Student: What surface does this minibinder cover on its target, a STAS/SEC14 domain-containing protein from Pseudomonadota?

The target sequence is MITTDIMPERVEMRAYGTVTLSDCKAFEEASNYRVLFNRPIDLLLDLRSMTGYSLDVAIEEWRYARAHPSDFRRIAVLTDDQFVTWGAWFSQFVVDADIRIFETERAARRWLDDNSLLEESGSTLH

The starting binder, 63 residues long, is MTFEEMMKEALEIAKKSKNKDEVIDAAIDLAERAAKEIKDQEQGLLYVLPVQLYIVYLFKEKQ

Computed backbone of the complex, before any changes:
């Protein structure tokens, strides 16, 4: 089971228990809807209450990522699970987004809200 | 498909692929083919995920 929130600043998804293919499709629909307004977008993925996901779920999300390599800017993943972390590392190879793993929502939100990108490489007016 | 067979295909993918896009597509295709033969999908993830990362490692080492 998942919940999704479409916000001005990002899409937030939270997983509880086993994530299904139907959950994957709901997440994909929310992200596809949000990117209609602008892209790239940020993601918060709270997987701390996820107890499992199947190989077919992993493949579905890998296929989605492959089809949307430039839709995401920053993807914050909340987890302490080793296999979730390994999945994120493979996804990092597939997408242009910066994917980072966090233990706390506070740290994840701090990173997602960081506007230090206003300091562009090359030159800055003081 | 056994873990040993997947590892052999991982090596072939890394050797034959010319660029990142080819590696990604071949890695996902291998996982999809393995999934057709795996009855326990959660158990299957335990075997397939390390193979996916091994393909990435081999490709990066070749670069």
């Amino acid at each position: 089971m998942i919940t999704t929130d479409i916000m001005p600043e990002r899409v937030e998804m939270r997983a509880y228990g086993t994530v299904t293919l139907s959950d994957c499709k709901a997440f994909e629909e929310a992200s596809n809807y949000r990117v209609l307004f602008n892209r790239p977008i940020d993601l918060l993925l709270d997987l701390r209450s996820m107890t499992g996901y199947s190989l077919d779920v992993a493949i579905e999300e890998w296929r989605y990522a492959r089809a949307h390599p430039s839709d995401f800017r920053r993807i914050a993943v909340l987890t302490d699970d080793q296999f979730v972390t390994w999945g994120a590392w493979f996804s990092q190879f597939v997408v242009d987004a910066d994917i980072r793993i966090f233990e706390t929502e506070r740290a994840a939100r701090r990173w997602l809200d960081d506007n230090s990108l206003l300091e562009e490489s090359g030159s800055t007016l003081h | 498909m056994t873990f040993e067979e997947m590892m052999k295909e991982a090596l072939e993918i890394a050797k034959k692929s010319k660029n990142k896009d080819e590696v990604i597509d071949a890695a996902i295709d291998l996982a999809e083919r393995a999934a057709k033969e795996i009855k326990d999908q959660e158990q299957g993830l335990l075997y397939v995920l390390p193979v996916q990362l091994y393909i990435v490692y081999l490709f990066k080492e070749k670069q």

Tutor: It covers a largely helical, hydrophobic patch. The target offers Tyr53, Leu55, Ile59, Trp62, Phe83, Trp86, Trp89, Phe90 and Phe93, with Arg63 and Arg66 alongside, and the binder lays its second and third helices across them. All the structures and binding outcomes we discuss are computed predictions, and none comes from an assay.

Student: With the starting binder as our template, what does Q41M+L49V do?

Tutor: Predicted binding is about the same, so the template stays. In the binder's third helix, Met41 keeps the backbone hydrogen bond to target Leu55 but lacks glutamine's bond to the Asp56 backbone. Val49 no longer reaches target Gly87, yet still meets Trp62, Phe83 and Trp86, which may be enough.

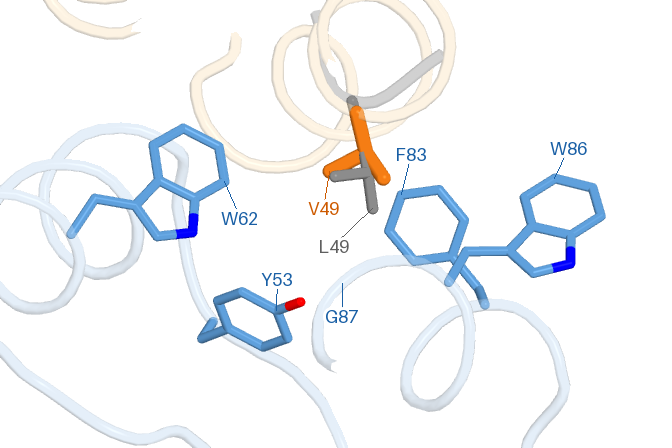
L49V is shown with target Trp62, Phe83, Trp86 and Gly87, the old side chain in gray, the new in orange and target residues in blue. Here and below, any dashes link polar atoms that lie close in one sampled model; the text follows the consensus of the predictions, so the two can differ.

Student: How about K20I+Q52Y?

Tutor: That variant is a far poorer predicted binder, and it cannot be placed reliably on the target. In the template, Lys20 on the second helix hydrogen-bonds to the backbone of target Phe93, while Gln52 lies against target Trp62 and Phe90. Isoleucine's side chain cannot make that bond, and tyrosine may be too bulky, but their effects cannot be separated.

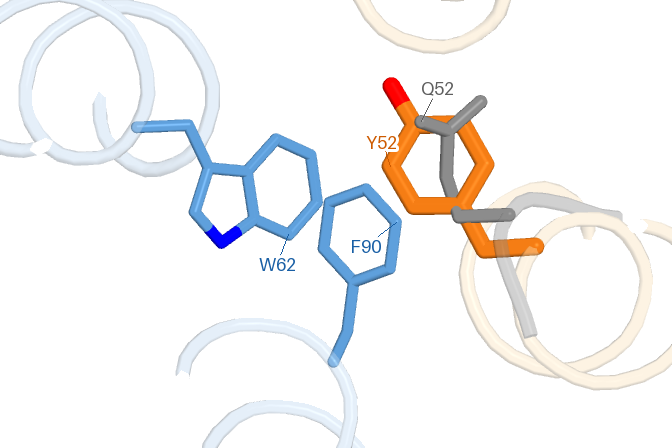
Q52Y is shown with target Trp62 and Phe90.

Student: What happens with A31K+L45R?

Tutor: It gives a much poorer predicted binder, with no dependable bound arrangement. The template's Ala31 sits against target Ile59 and Trp62, and its Leu45 against target Tyr53 and Leu55. Both mutations bring long, charged side chains to hydrophobic sites, where shedding water is probably costly.

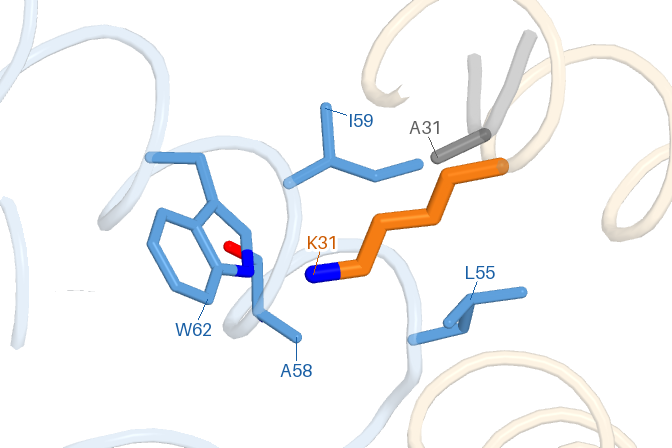
A31K appears among target Leu55, Ala58, Ile59 and Trp62.

Student: And I28N+I38G?

Tutor: This too is a far poorer predicted binder, and its position on the target is uncertain. Binder Ile28 normally contacts target Trp62, Arg63, Arg66 and Phe90, whereas Ile38, in a binder loop, only grazes target Leu55. A polar asparagine at so central a site is the likelier problem, though glycine could also loosen the loop.

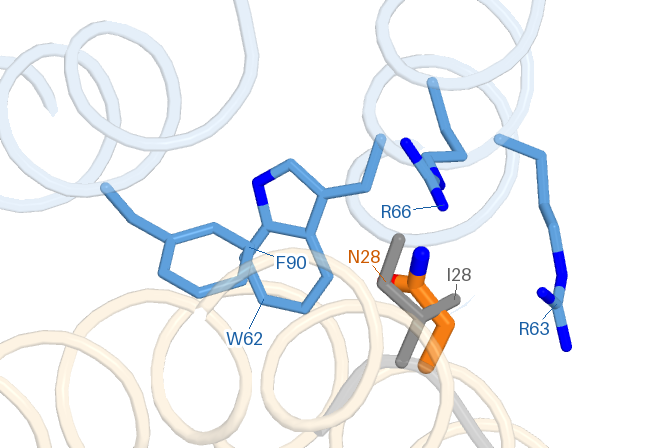
I28N is laid onto the template's pose, beside target Trp62, Arg63, Arg66 and Phe90.

Student: What comes of K20Q+V56W?

Tutor: A much poorer predicted binder results. Gln20 preserves the hydrogen bond to target Phe93 but loses lysine's packing there. Binder Val56 touched target Phe90 and Phe93; tryptophan touches only Phe93, and binder Phe59 and Lys60 lose that residue. The large ring may prop this end of the third helix away.

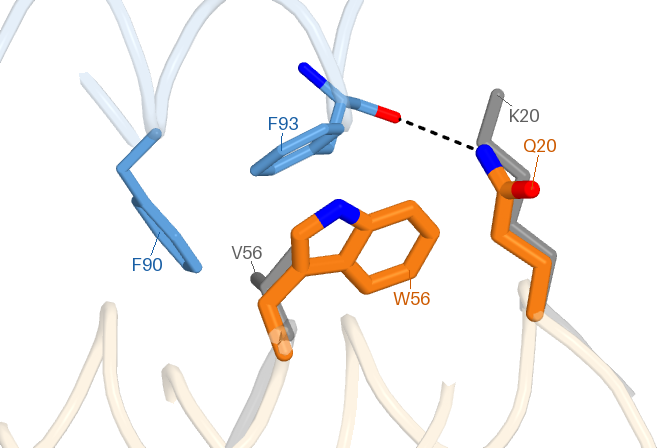
V56W and K20Q are drawn with target Phe90 and Phe93.

Student: How does A31S+I38H fare?

Tutor: It is a poorer predicted binder than the template. Ser31 retains alanine's contact with target Ile59 but not with Trp62, and His38 makes no lasting contact where isoleucine brushed target Leu55. A hydroxyl may suit this nonpolar spot badly, although the loop mutation could contribute.

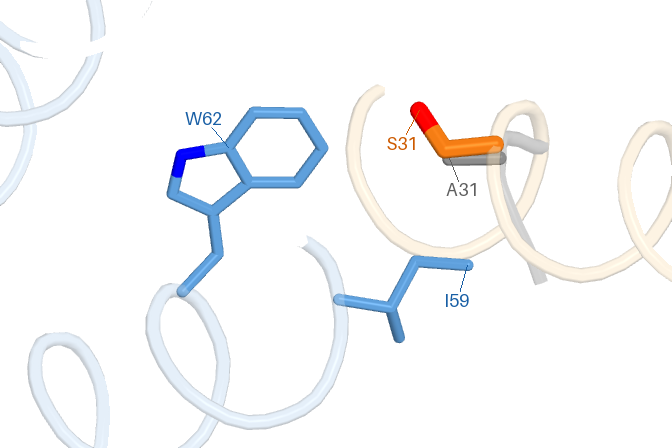
A31S sits beside target Ile59 and Trp62.

Student: What about I24L+E42D?

Tutor: The variant is a comparable predicted binder and is not carried forward. Leu24 meets target Arg66, Phe93 and Val94 just as isoleucine did, and Asp42, like glutamate, stays at the fringe near target Tyr53 and Ser54. Both swaps conserve the side chain's chemistry, which probably explains the tolerance.

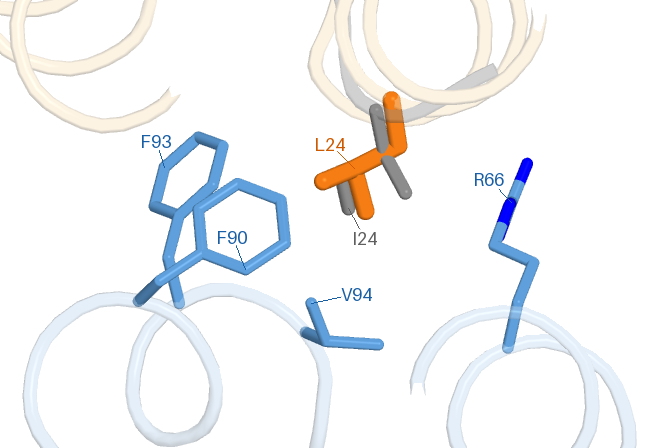
I24L is shown with target Arg66, Phe90, Phe93 and Val94.

Student: What does D21N+Q52M do?

Tutor: It makes a better predicted binder, which becomes the template. Asn21 still rests on target Arg66 but gives up aspartate's salt bridge. Met52 contacts target Trp62 and Phe90 as glutamine did, and its flexible, nonpolar chain plausibly suits those rings better than an amide. Elsewhere, binder Leu45 gains target Phe83, while the second helix loses some packing on target Phe90 and Phe93. Neither mutation can be credited alone.

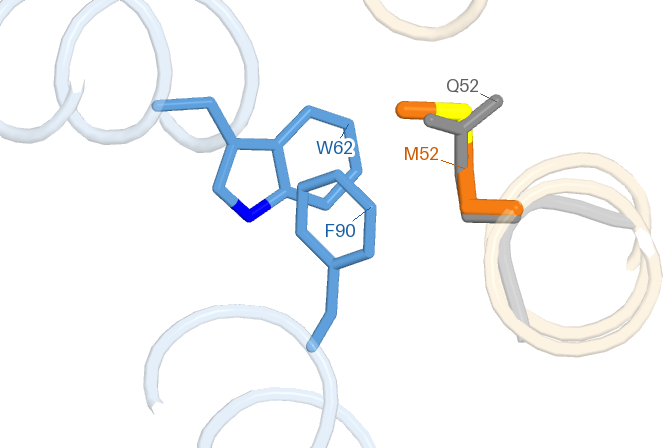
Q52M is drawn next to target Trp62 and Phe90.

Student: From that template, what does L49A+V56L give?

Tutor: It gives a poorer predicted binder. Binder Leu49 reached target Trp62, Phe83, Trp86 and Gly87, but alanine merely skims Trp86. Leu56 keeps valine's partners, target Phe90 and Phe93. Since valine was tolerated at position 49, the likely lesson is that alanine is too small to fill this aromatic hollow.

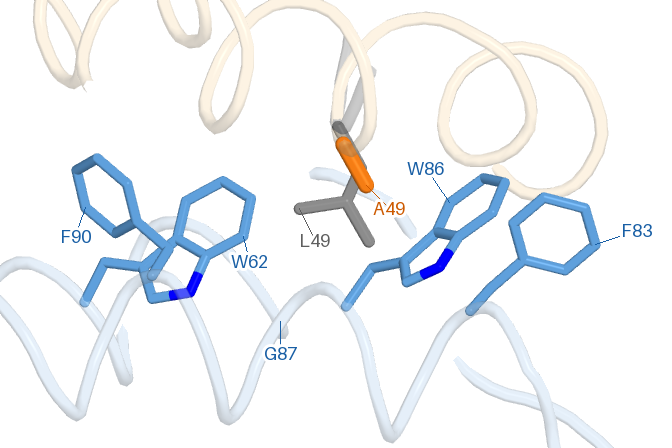
L49A appears with target Trp62, Phe83, Trp86, Gly87 and Phe90.

Student: And I24E+D25I?

Tutor: That is a far poorer predicted binder. Glu24 keeps isoleucine's neighbors and forms a salt bridge with target Arg66, while Ile25 loses the one aspartate made to the same arginine. Moving the acid puts a charge against target Phe93 and Val94, which may cost more than the new bridge repays.

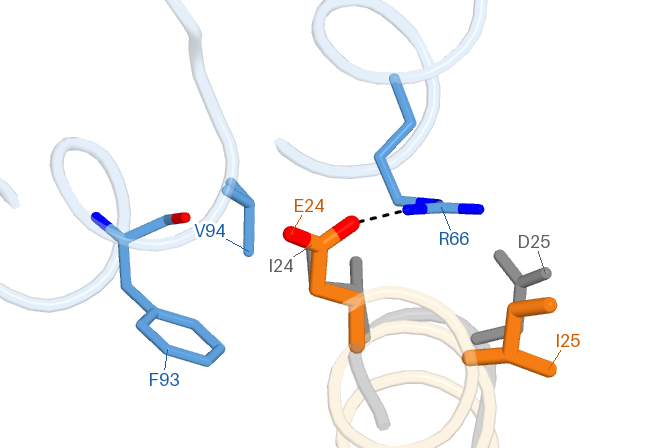
I24E and D25I are shown with target Arg66, Phe93 and Val94.

Student: How does V23F+G44A turn out?

Tutor: This variant is a better predicted binder and takes over as the template. Direct contacts hardly explain it: before and after, binder position 23 only grazes target Phe93, and position 44 target Leu55. Alanine may steady the third helix, and phenylalanine may improve the binder's own packing. Elsewhere, binder Ala27 and Ile28 regain target Phe90, though other contacts go, including binder Gln41's backbone bond to target Leu55.

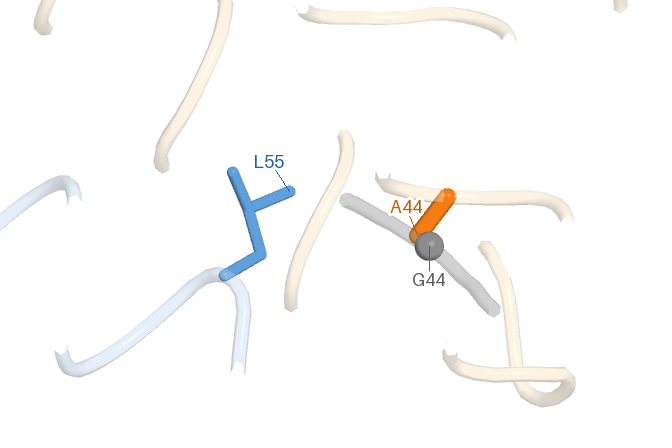
G44A is drawn near target Leu55.

Student: What follows from K20F+A44Y?

Tutor: The result is a much poorer predicted binder. Phe20 still lies against target Phe93 but lacks lysine's hydrogen bond to its backbone. Tyr44 presses on target Leu55, which alanine scarcely reached, while binder Leu45 loses that contact. The tyrosine may therefore displace useful packing, and the missing bond could matter too.

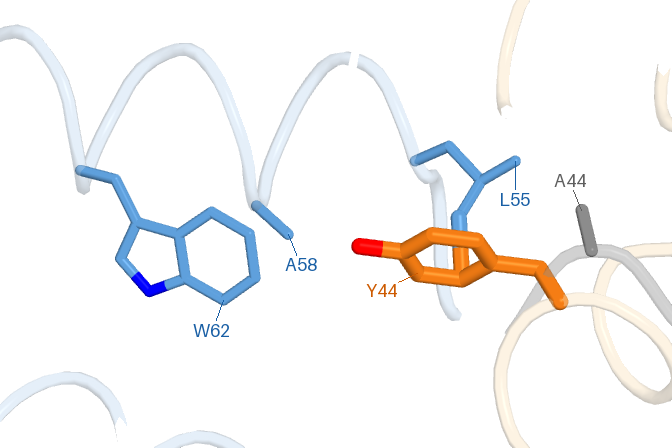
A44Y appears beside target Leu55, Ala58 and Trp62.

Student: What about A35L+E42K?

Tutor: It is neither a better nor a poorer predicted binder, so the template stands. Leu35 extends alanine's contact with target Leu55 to Asp56 and Ile59, and Lys42 loses glutamate's faint touch on target Phe83. Added contacts evidently need not improve a design, unless these mutations happen to offset each other.

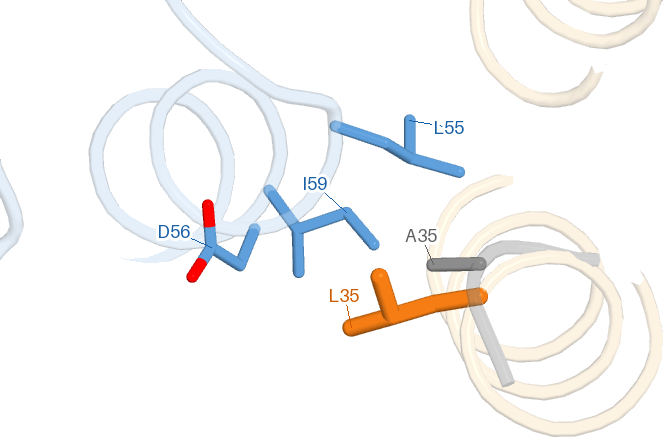
A35L is shown with target Leu55, Asp56 and Ile59.

Student: How does A27M+D29W compare?

Tutor: It comes out a far poorer predicted binder. In the template's second helix, Ala27 fits against target Phe90 and Asp29 forms a salt bridge with target Arg63. Neither replacement holds a stable contact with the target, and binder Leu53 also loses Phe90. Extra bulk may disturb the fit, on top of the lost charge pair.

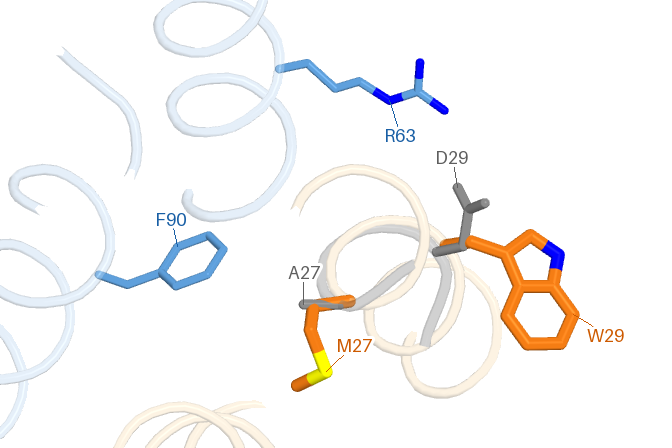
A27M and D29W are drawn with target Arg63 and Phe90.

Student: And E42R+M52T?

Tutor: Predicted binding is essentially level, and the template is kept. Arg42 leans on target Phe83, which glutamate only brushed, and Thr52 retains methionine's contacts with target Trp62 and Phe90. Methionine thus seems not to be essential, though the arginine might be compensating for its loss.

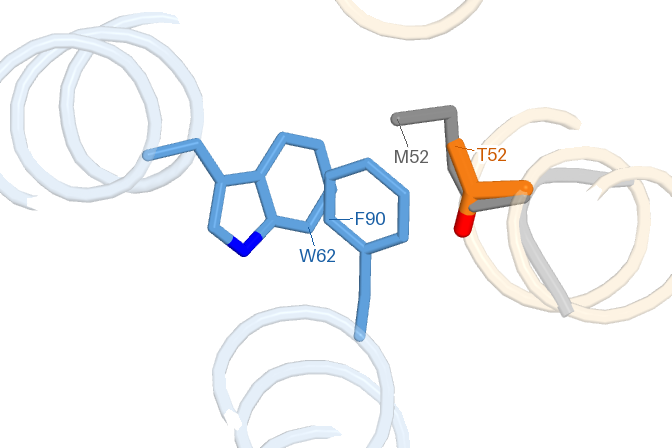
M52T sits next to target Trp62 and Phe90.

Student: What does Q41M+L45K do?

Tutor: It yields a poorer predicted binder. Met41 settles against target Ser54 and Leu55 more closely than glutamine. Lys45 keeps target Tyr53 and Phe83 and hydrogen-bonds to the Tyr53 backbone, but loses leucine's contact with target Leu55. Q41M was tolerated in an earlier pairing, so suspicion falls on the charge at position 45.

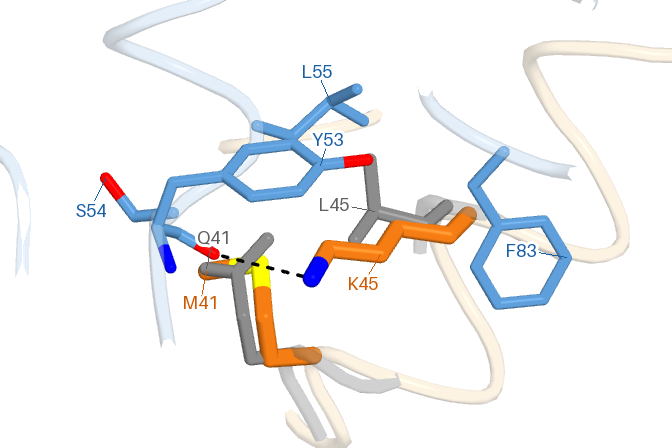
L45K and Q41M appear with target Tyr53, Ser54, Leu55 and Phe83.

Student: What about L45Y+L46M?

Tutor: This is about as good a predicted binder as the template, which stays. Tyr45 keeps all of leucine's partners and adds hydrogen bonds to the backbone of target Ser54 and Leu55. Met46 touches target Phe83 as leucine did. An uncharged ring seems acceptable at position 45, but the new bonds bring no evident gain.

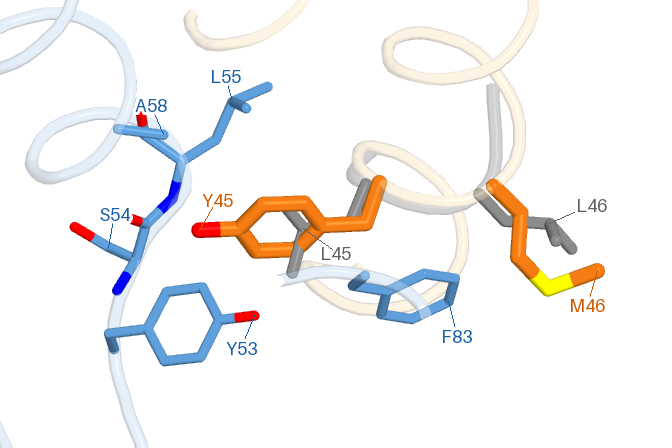
L45Y and L46M are shown with target Tyr53, Ser54, Leu55 and Phe83.

Student: How does K20S+N21Y fare?

Tutor: The variant is a poorer predicted binder. Ser20 stays in contact with target Phe93 but loses lysine's hydrogen bond to its backbone, while Tyr21 rests on target Arg66 as asparagine did. Serine is probably too short to make that bond, although the tyrosine may share the blame.

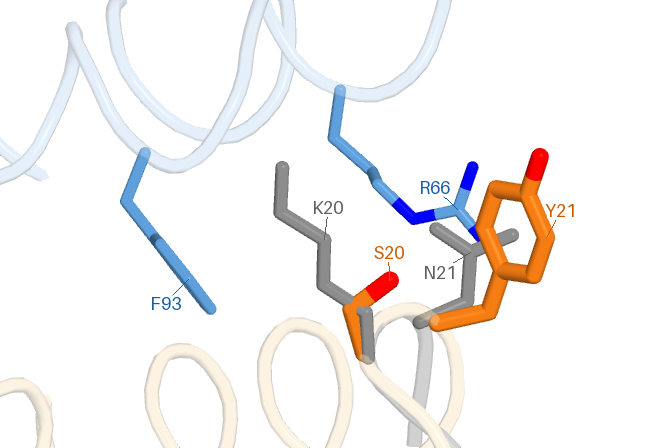
K20S and N21Y are drawn with target Arg66 and Phe93.

Student: Which design is best overall?

Tutor: It is the template carrying D21N+Q52M and V23F+G44A, a far better predicted binder than the starting design, with a confidently modelled interface.

Its sequence is MTFEEMMKEALEIAKKSKNKNEFIDAAIDLAERAAKEIKDQEQALLYVLPVMLYIVYLFKEKQ

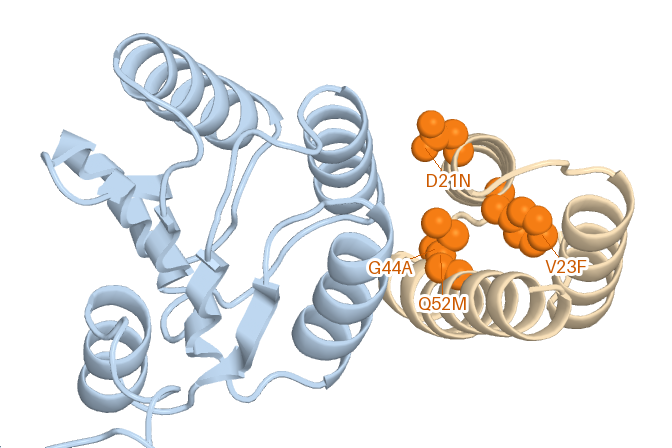
The whole final complex shows the target in pale blue and the binder in pale orange, with side chains that differ from the start as orange spheres.

Student: So what does this target want from a binder?

Tutor: The predictions favor moderately sized hydrophobic side chains over its aromatic patch. Binder Ile24, Ile28, Leu49, Met52, Leu53 and Val56 cover target Trp62, Phe83, Trp86, Phe90 and Phe93, and an uncharged leucine or tyrosine at binder position 45 covers target Tyr53 and Leu55. They also favor small alanines at binder positions 27, 31 and 44, the last of which arrived together with Phe23. Around the edge, they favor binder Lys20 reaching the backbone of target Phe93, and acids at binder positions 25 and 29 pairing with target Arg66 and Arg63.

They disfavor charge at binder positions 24, 31 and 45, polar side chains at 28 and 31, shrinking 49 to alanine, and much added bulk at 27, 44, 52 or 56. Because the mutations come in pairs, each of these preferences remains an inference.